# An antibody Fv against a Sphingobacterium response regulator

The starting design was an antibody Fv that sat across two neighboring surfaces of a response regulator from Sphingobacterium, with VH on a helical patch and VL on the adjacent loops and strands.

Target sequence: MKRKKIFICDDDRGITDMLQMIFQLSDVDVVVENNSVLAYDAIVRLMPDVVIVDLWMPVVSGDLLIKNIKGNPLLRDVYVICISASRDGKAVATEAGADRFIAKPFDLDDVLHAIDEGPGIKII

Starting design: VH: QVQLQQSGSEMARPGASVKLPCKASGDDFDLRIYHWVKQRHGHGPEWIGNILPALGITNYAEKFKNKVTLTVDRSSRTVYMHLSRLTSEDSAVYYCTRLESGYGIHYWGQGTSLTVSS VL: DILMTQTPLSLPVSLGDQASISCRSSQNLVSGFGNIYLEWYLQRPGQSPKLLIYKGSDRASGVPDRFSGSGSGTDFTLKISRVEAEDLGIYYCFQSYQRPYTFGGGTKLEIK

Structure prediction before any mutation:
Amino acid sequence: MKRKKIFICDDDRGITDMLQMIFQLSDVDVVVENNSVLAYDAIVRLMPDVVIVDLWMPVVSGDLLIKNIKGNPLLRDVYVICISASRDGKAVATEAGADRFIAKPFDLDDVLHAIDEGPGIKII
Amino acid sequence: QVQLQQSGSEMARPGASVKLPCKASGDDFDLRIYHWVKQRHGHGPEWIGNILPALGITNYAEKFKNKVTLTVDRSSRTVYMHLSRLTSEDSAVYYCTRLESGYGIHYWGQGTSLTVSS
Amino acid sequence: DILMTQTPLSLPVSLGDQASISCRSSQNLVSGFGNIYLEWYLQRPGQSPKLLIYKGSDRASGVPDRFSGSGSGTDFTLKISRVEAEDLGIYYCFQSYQRPYTFGGGTKLEIK
Repeated sequence: MKRKKIFICDDDRGITDMLQMIFQLSDVDVVVENNSVLAYDAIVRLMPDVVIVDLWMPVVSGDLLIKNIKGNPLLRDVYVICISASRDGKAVATEAGADRFIAKPFDLDDVLHAIDEGPGIKII
Repeated sequence: QVQLQQSGSEMARPGASVKLPCKASGDDFDLRIYHWVKQRHGHGPEWIGNILPALGITNYAEKFKNKVTLTVDRSSRTVYMHLSRLTSEDSAVYYCTRLESGYGIHYWGQGTSLTVSS
Repeated sequence: DILMTQTPLSLPVSLGDQASISCRSSQNLVSGFGNIYLEWYLQRPGQSPKLLIYKGSDRASGVPDRFSGSGSGTDFTLKISRVEAEDLGIYYCFQSYQRPYTFGGGTKLEIK
């Protein structure tokens, strides 16, 4: 069985370290990108199954990144989960094309559940 | 640096059950993954399973599913391995391990030597 | 289950020799992201195993640079450039690619 590929883009190293550690519980493959400028090119090169993206990031915002992912036909199968503390985050993420939204602060179970339900990746 | 405190030796009779503790010192008990490994004398190690304390999620190797139950006491920062219906084949050293970050099983307890005999 | 086959089973050496230990997995241990789920451990007599190499080639903290890991796919090698007395013991490879995680059968490094 091939490992499913999860790409995490968030400038908060505390969040990305926590998620990467939790995903080691399951047999998934994880890459973290803390620099929003590098994220889109990495996603195109790596072709992940799931992208977890923070909406509020310096330089390149999460909504722009989501729009770029969803505008690329080679990435049509990529499942995009947006995480945000922003008050308008769900609306912004939905308009950008995110498949799922999770508000910060979040329960780790919500992230694992989103990946299981949406793309059908059995993490738990 | 974390340390994993295990009991040194345990004795049990065939058919009994035993509960092996692994007490973690250090930070982040809830968000670390604890693995258990069996090593019989003269044999290589065998992975038993793991547990994430924050969610109580466990995974077991198939050969151990009906032998082993992993539990956690978050208040005492202790992971437990329960072994049931003991036989002489359960006599082994059992290691508690902890994953810190990145890959691999980074920290190993000193192991608990279990002897099952009548 | 992924089978891990180590060769040789016993490797007699003189101190200062180079040593080379092979591990072959029954399945590819390299992911789509290029991550390598292969580790090497040393177990000295009477001790717990100690991590030497992870990700196929990365040395763990405190491990001397005379230890090097290489390989990809299904074929992996651990090399010791100059064997010292503290290097004697049993070496295990380990895969964390797919549950159940499995160890190789071991290679005993010993003085001839």

All structures and binding effects described here were computed rather than measured, and may be mistaken. Numbering is sequential along each chain and follows no antibody scheme. Binder residues are labeled VH or VL, and unlabeled residues belong to the target.

The VH contacts were largely nonpolar: VH L31 and VH R32 lay against M18 and M21, respectively, while VH I33, VH L52 and VH I57 surrounded L25. The VL contacts were more polar, with hydrogen bonds to R3, D27 and D29 and a salt bridge from VL R99 to D27. VL F33 rested on a patch that included K5, V31 and L46.

## The L25 patch and its charged neighbors

Introduced into this binder, VH N50→D was a predicted setback for binding. The asparagine had only grazed L25, and the aspartate made no lasting contact. Although VL R99 gained a hydrogen bond to the Q24 backbone, an unpaired charge beside a nonpolar patch was probably costly.

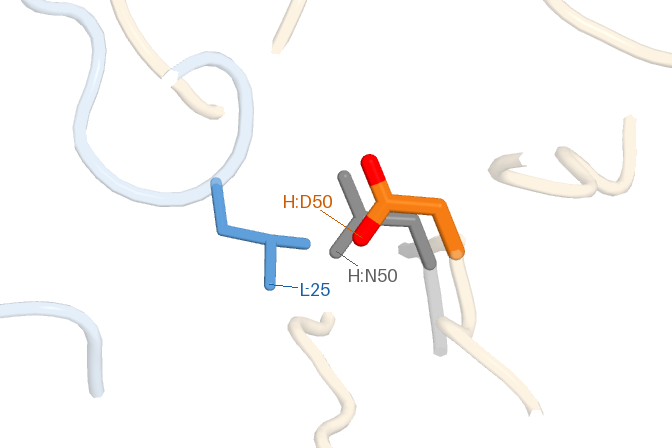
VH N50→D near L25, with the old side chain in gray, the new one in orange and target residues in blue. Only one of the repeated predictions is pictured each time, with dashes for its possible hydrogen bonds; only those that persist from model to model count as bonds in the text.

For VL Y37→D/R99→K, the computed call was no difference. VL Y37 had touched R3 and hydrogen-bonded to D29; the aspartate formed a salt bridge with R3 but sat near the like charge of D29. The lysine preserved the bridge to D27, while CDR-L1 lost several bonds to D29 and gained another. Gains and losses may have canceled, and the starting design remained the running best.

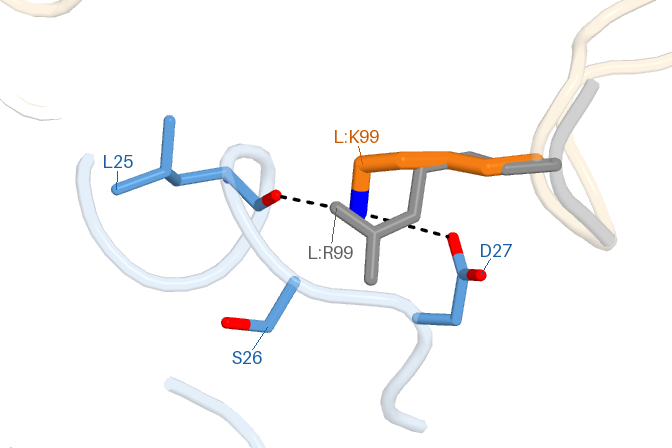
VL R99→K beside L25, S26 and D27.

With VL S31→R/G32→S, predicted binding deteriorated sharply. VL S31 had hydrogen-bonded to D29, and VL G32 had brushed K5 and D29. The mutant could not be placed reliably, so crowding of this loop by larger side chains was only a possible explanation.

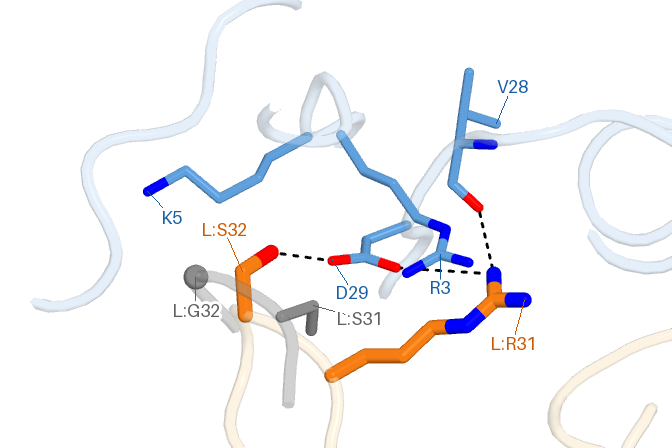
VL S31→R/G32→S near R3, K5, V28 and D29.

For VL Y97→P, the predicted verdict was strongly unfavorable, and no dependable binding arrangement emerged. The tyrosine had lain against R3 and bonded to it through the backbone. Proline removes the aromatic ring and restricts the backbone, either of which could have disturbed that contact.

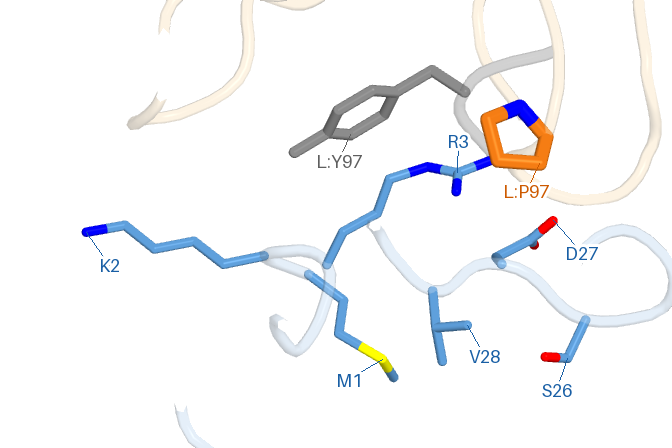
VL Y97→P laid onto the earlier design's pose, near M1, K2, R3 and D27.

## The target's N terminus and helical face

The mutant combining VH I57→V/VL Q98→W was a predicted improvement and became the running best. Valine kept the contacts with L25 and I124. Where glutamine had scarcely reached M1 and D27, tryptophan spread over M1, K2, R3 and D27. VL Q27 also gained a bond to the M1 backbone, although VH L31 left M18. The broad indole ring plausibly helped, but neither replacement was tested alone.

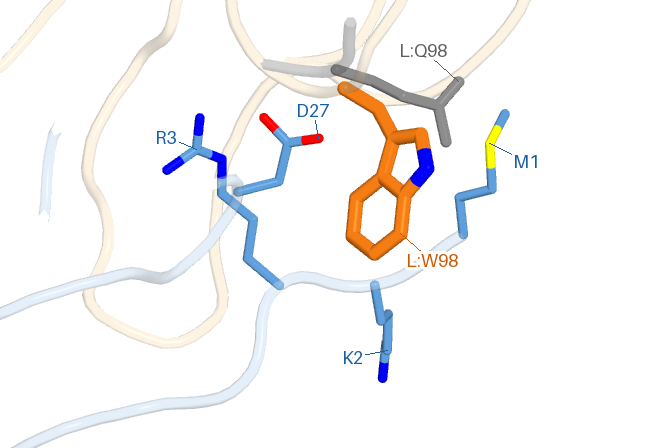
VL Q98→W with M1, K2, R3 and D27.

For VH N50→S/L52→E, the computed call was far worse. VH L52 had nestled against I22 and L25, whereas VH N50 had been marginal. No trustworthy complex emerged, but burying a carboxylate against those hydrocarbon side chains was a likely penalty.

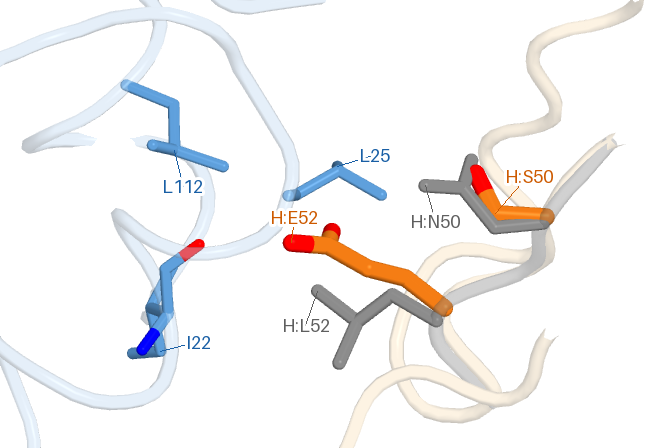
VH N50→S/L52→E laid onto the earlier design's pose, near I22, L25 and L112.

With VL F33→S/Y97→N, modelled binding fell far below the running best. The phenylalanine had covered the V31 and L46 patch, and the tyrosine had engaged K2 and R3. Neither smaller, polar successor held a contact, and VL Q27 lost M1, suggesting a general loosening of the VL side.

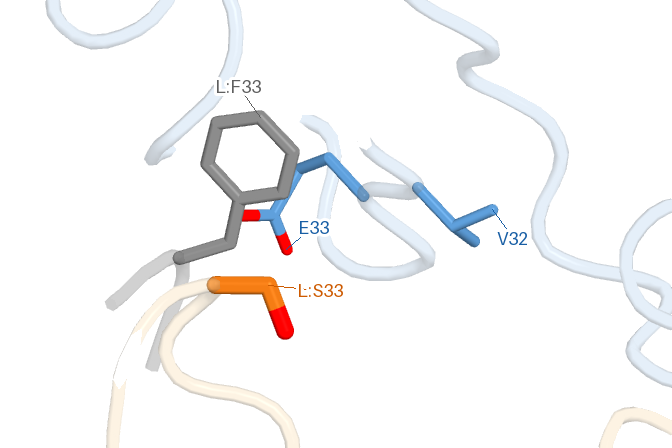
VL F33→S, with the old binder laid onto the new pose, near target V32 and E33.

For VH G102→R, the predicted verdict was neutral, and the replacement was not kept. Glycine had skimmed Q24, whereas arginine formed a salt bridge with D17 and a hydrogen bond with Q20. These additions may only have repaid the cost of desolvating and ordering a long side chain.

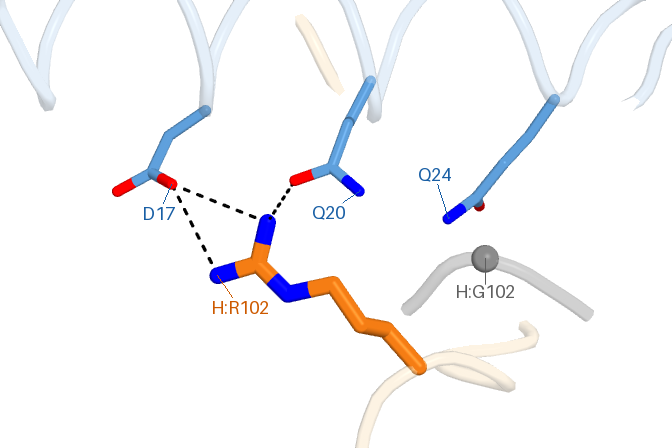
VH G102→R with D17, Q20 and Q24.

## The V31 patch and the VH rim

Introduced together, VH I33→M/VL F33→T were a large predicted setback. The isoleucine had contacted Q24 and L25, and the phenylalanine the patch around V31, so both halves of the interface changed at once. With no reliable placement of the mutant, the contacts could not show which mattered more.

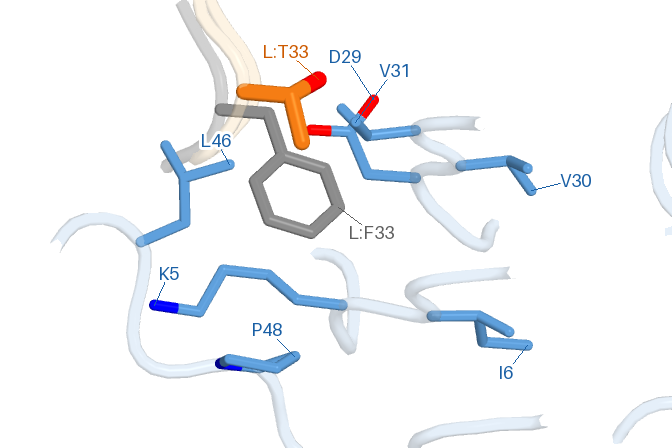
VL F33→T laid onto the earlier design's pose, near K5, D29, V31 and L46.

For VL F33→V, the computed call was better, and this mutant became the running best. Valine retained K5, D29, V31 and L46 but gave up I6, V30 and a backbone bond to D29. Elsewhere, VL R99 gained a hydrogen bond to S26, and VL N35 lost its bond to D29. A compact nonpolar group may have fitted more comfortably, though the contacts alone did not explain the gain.

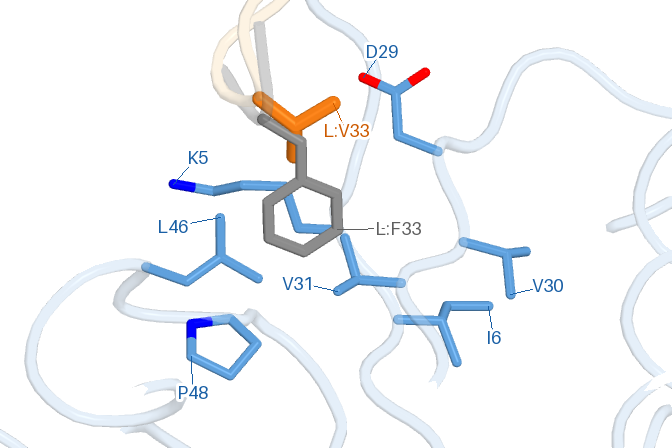
VL F33→V among K5, I6, D29, V30, V31 and L46.

With VH L55→F/E100→D, expected binding deteriorated greatly. The leucine had rested on L108, and the glutamate had only just reached Q24. The ring might have been too bulky there, but the mutant's structure was uncertain and the shortened acid could also have contributed.

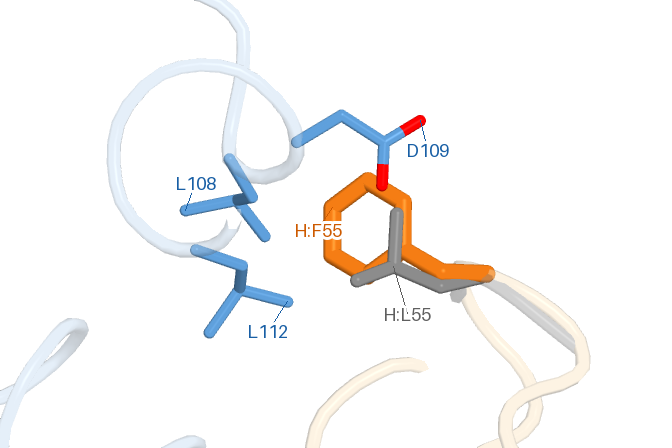
VH L55→F laid onto the earlier design's pose, near L108, D109 and L112.

## The polar cluster and the periphery

For VH I105→G/VL R99→K, the predicted verdict was neutral, leaving the running best unchanged. VH position 105 had no persistent contact before or after. Lysine kept the salt bridge and backbone bond to D27 and traded the S26 bond for one to the L25 backbone, suggesting that either positive side chain could serve.

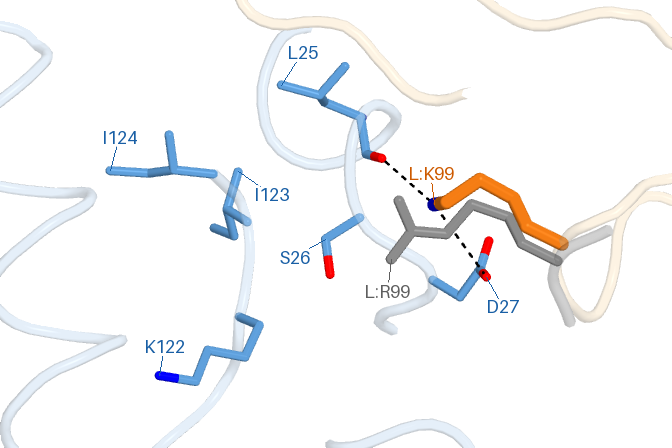
VL R99→K near L25, S26, D27 and I124.

Introduced into the running best, VL V33→F/Y37→K was a predicted setback. Phenylalanine regained V30 but reversed the earlier favorable replacement. Lysine lost the tyrosine's hydrogen bonds to R3 and D29 and put a positive charge beside R3. Both replacements probably carried a cost.

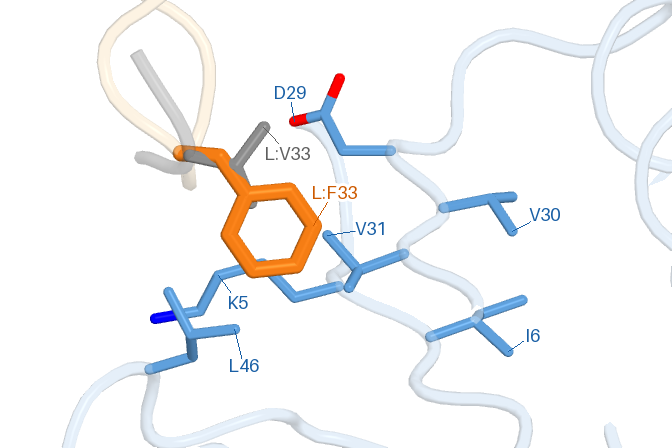
VL V33→F among K5, D29, V30, V31 and L46.

For VH D28→E, the computed call was no difference, and it was not carried forward. VH L55 picked up a contact with D109, but neither acid at VH position 28 engaged the target consistently, which probably explained the tolerance.

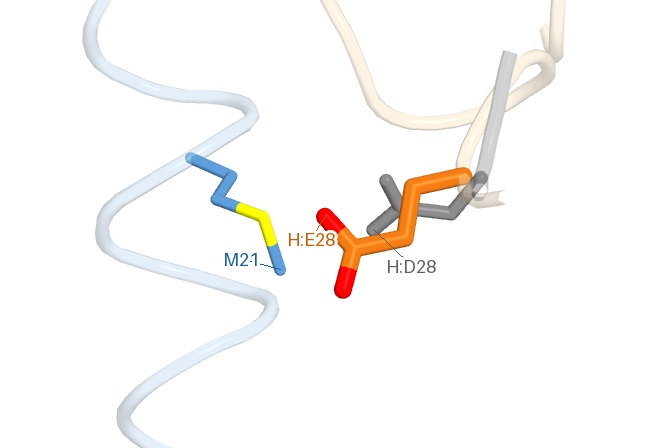
VH D28→E, shown with M21.

With VH L52→I/VL R99→F, modelled binding dropped steeply, and no credible complex was found. Phenylalanine could not reproduce the arginine's salt bridge to D27 or its bond to S26. Isoleucine's different branching might also have disturbed the fit against I22 and L25.

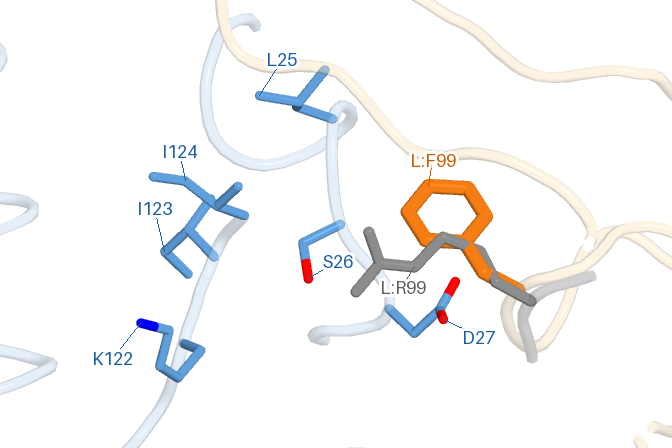
VL R99→F laid onto the earlier design's pose, near L25, S26, D27 and I124.

For VL Y37→D alone, the predicted verdict was unfavorable. The tyrosine's bonds to R3 and D29 gave way to a salt bridge with R3 and likely repulsion from D29, and VL Y101 lost its bond to D27. This replacement had earlier been part of a neutral pair, so its cost apparently depended on the surrounding sequence.

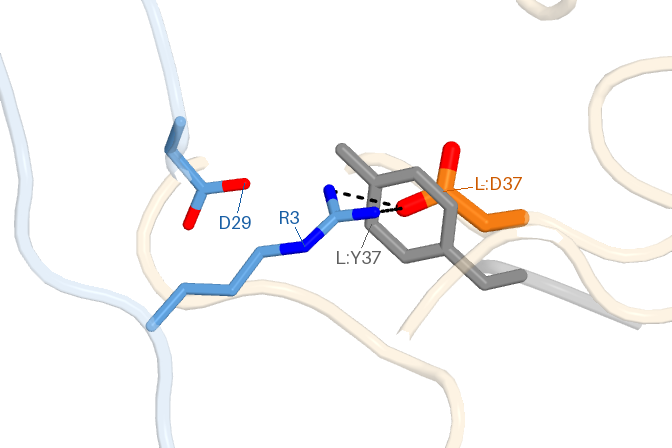
VL Y37→D with R3 and D29.

## The interface as a whole

The best design overall carried VH I57→V and VL F33→V/Q98→W. It was predicted to bind far better than the start, with moderate confidence in the modelled interface.

Final design: VH: QVQLQQSGSEMARPGASVKLPCKASGDDFDLRIYHWVKQRHGHGPEWIGNILPALGVTNYAEKFKNKVTLTVDRSSRTVYMHLSRLTSEDSAVYYCTRLESGYGIHYWGQGTSLTVSS VL: DILMTQTPLSLPVSLGDQASISCRSSQNLVSGVGNIYLEWYLQRPGQSPKLLIYKGSDRASGVPDRFSGSGSGTDFTLKISRVEAEDLGIYYCFQSYWRPYTFGGGTKLEIK

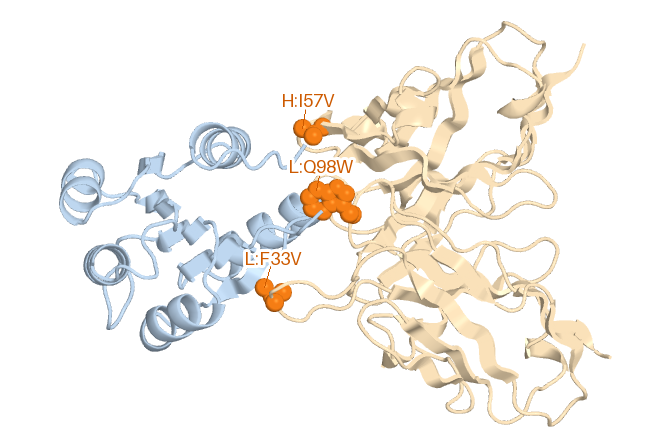
The whole final complex, with the target in pale blue, the binder in pale orange and side chains that differ from the start as orange spheres.

On the helical face, the predictions favored aliphatic side chains around I22 and L25, supplied by VH I33, VH L52 and VH V57, with VH L55 against L108. On the V31 and L46 patch, they preferred valine to phenylalanine at VL position 33. At the target's N terminus, they favored designs with aromatic residues at VL positions 97 and 98. The charged cluster was best served by arginine or lysine at VL position 99 for D27, a small hydrogen-bonding residue at VL position 31 for D29, and a neutral tyrosine at VL position 37 spanning R3 and D29.

The predictions argued against acids beside L25 and against charge at VL position 37, where either sign met a like charge. Proline at VL position 97 also fared badly. So did mutants with larger residues at VL positions 31 and 32 or small polar ones at VL position 33, although those replacements were only seen in pairs.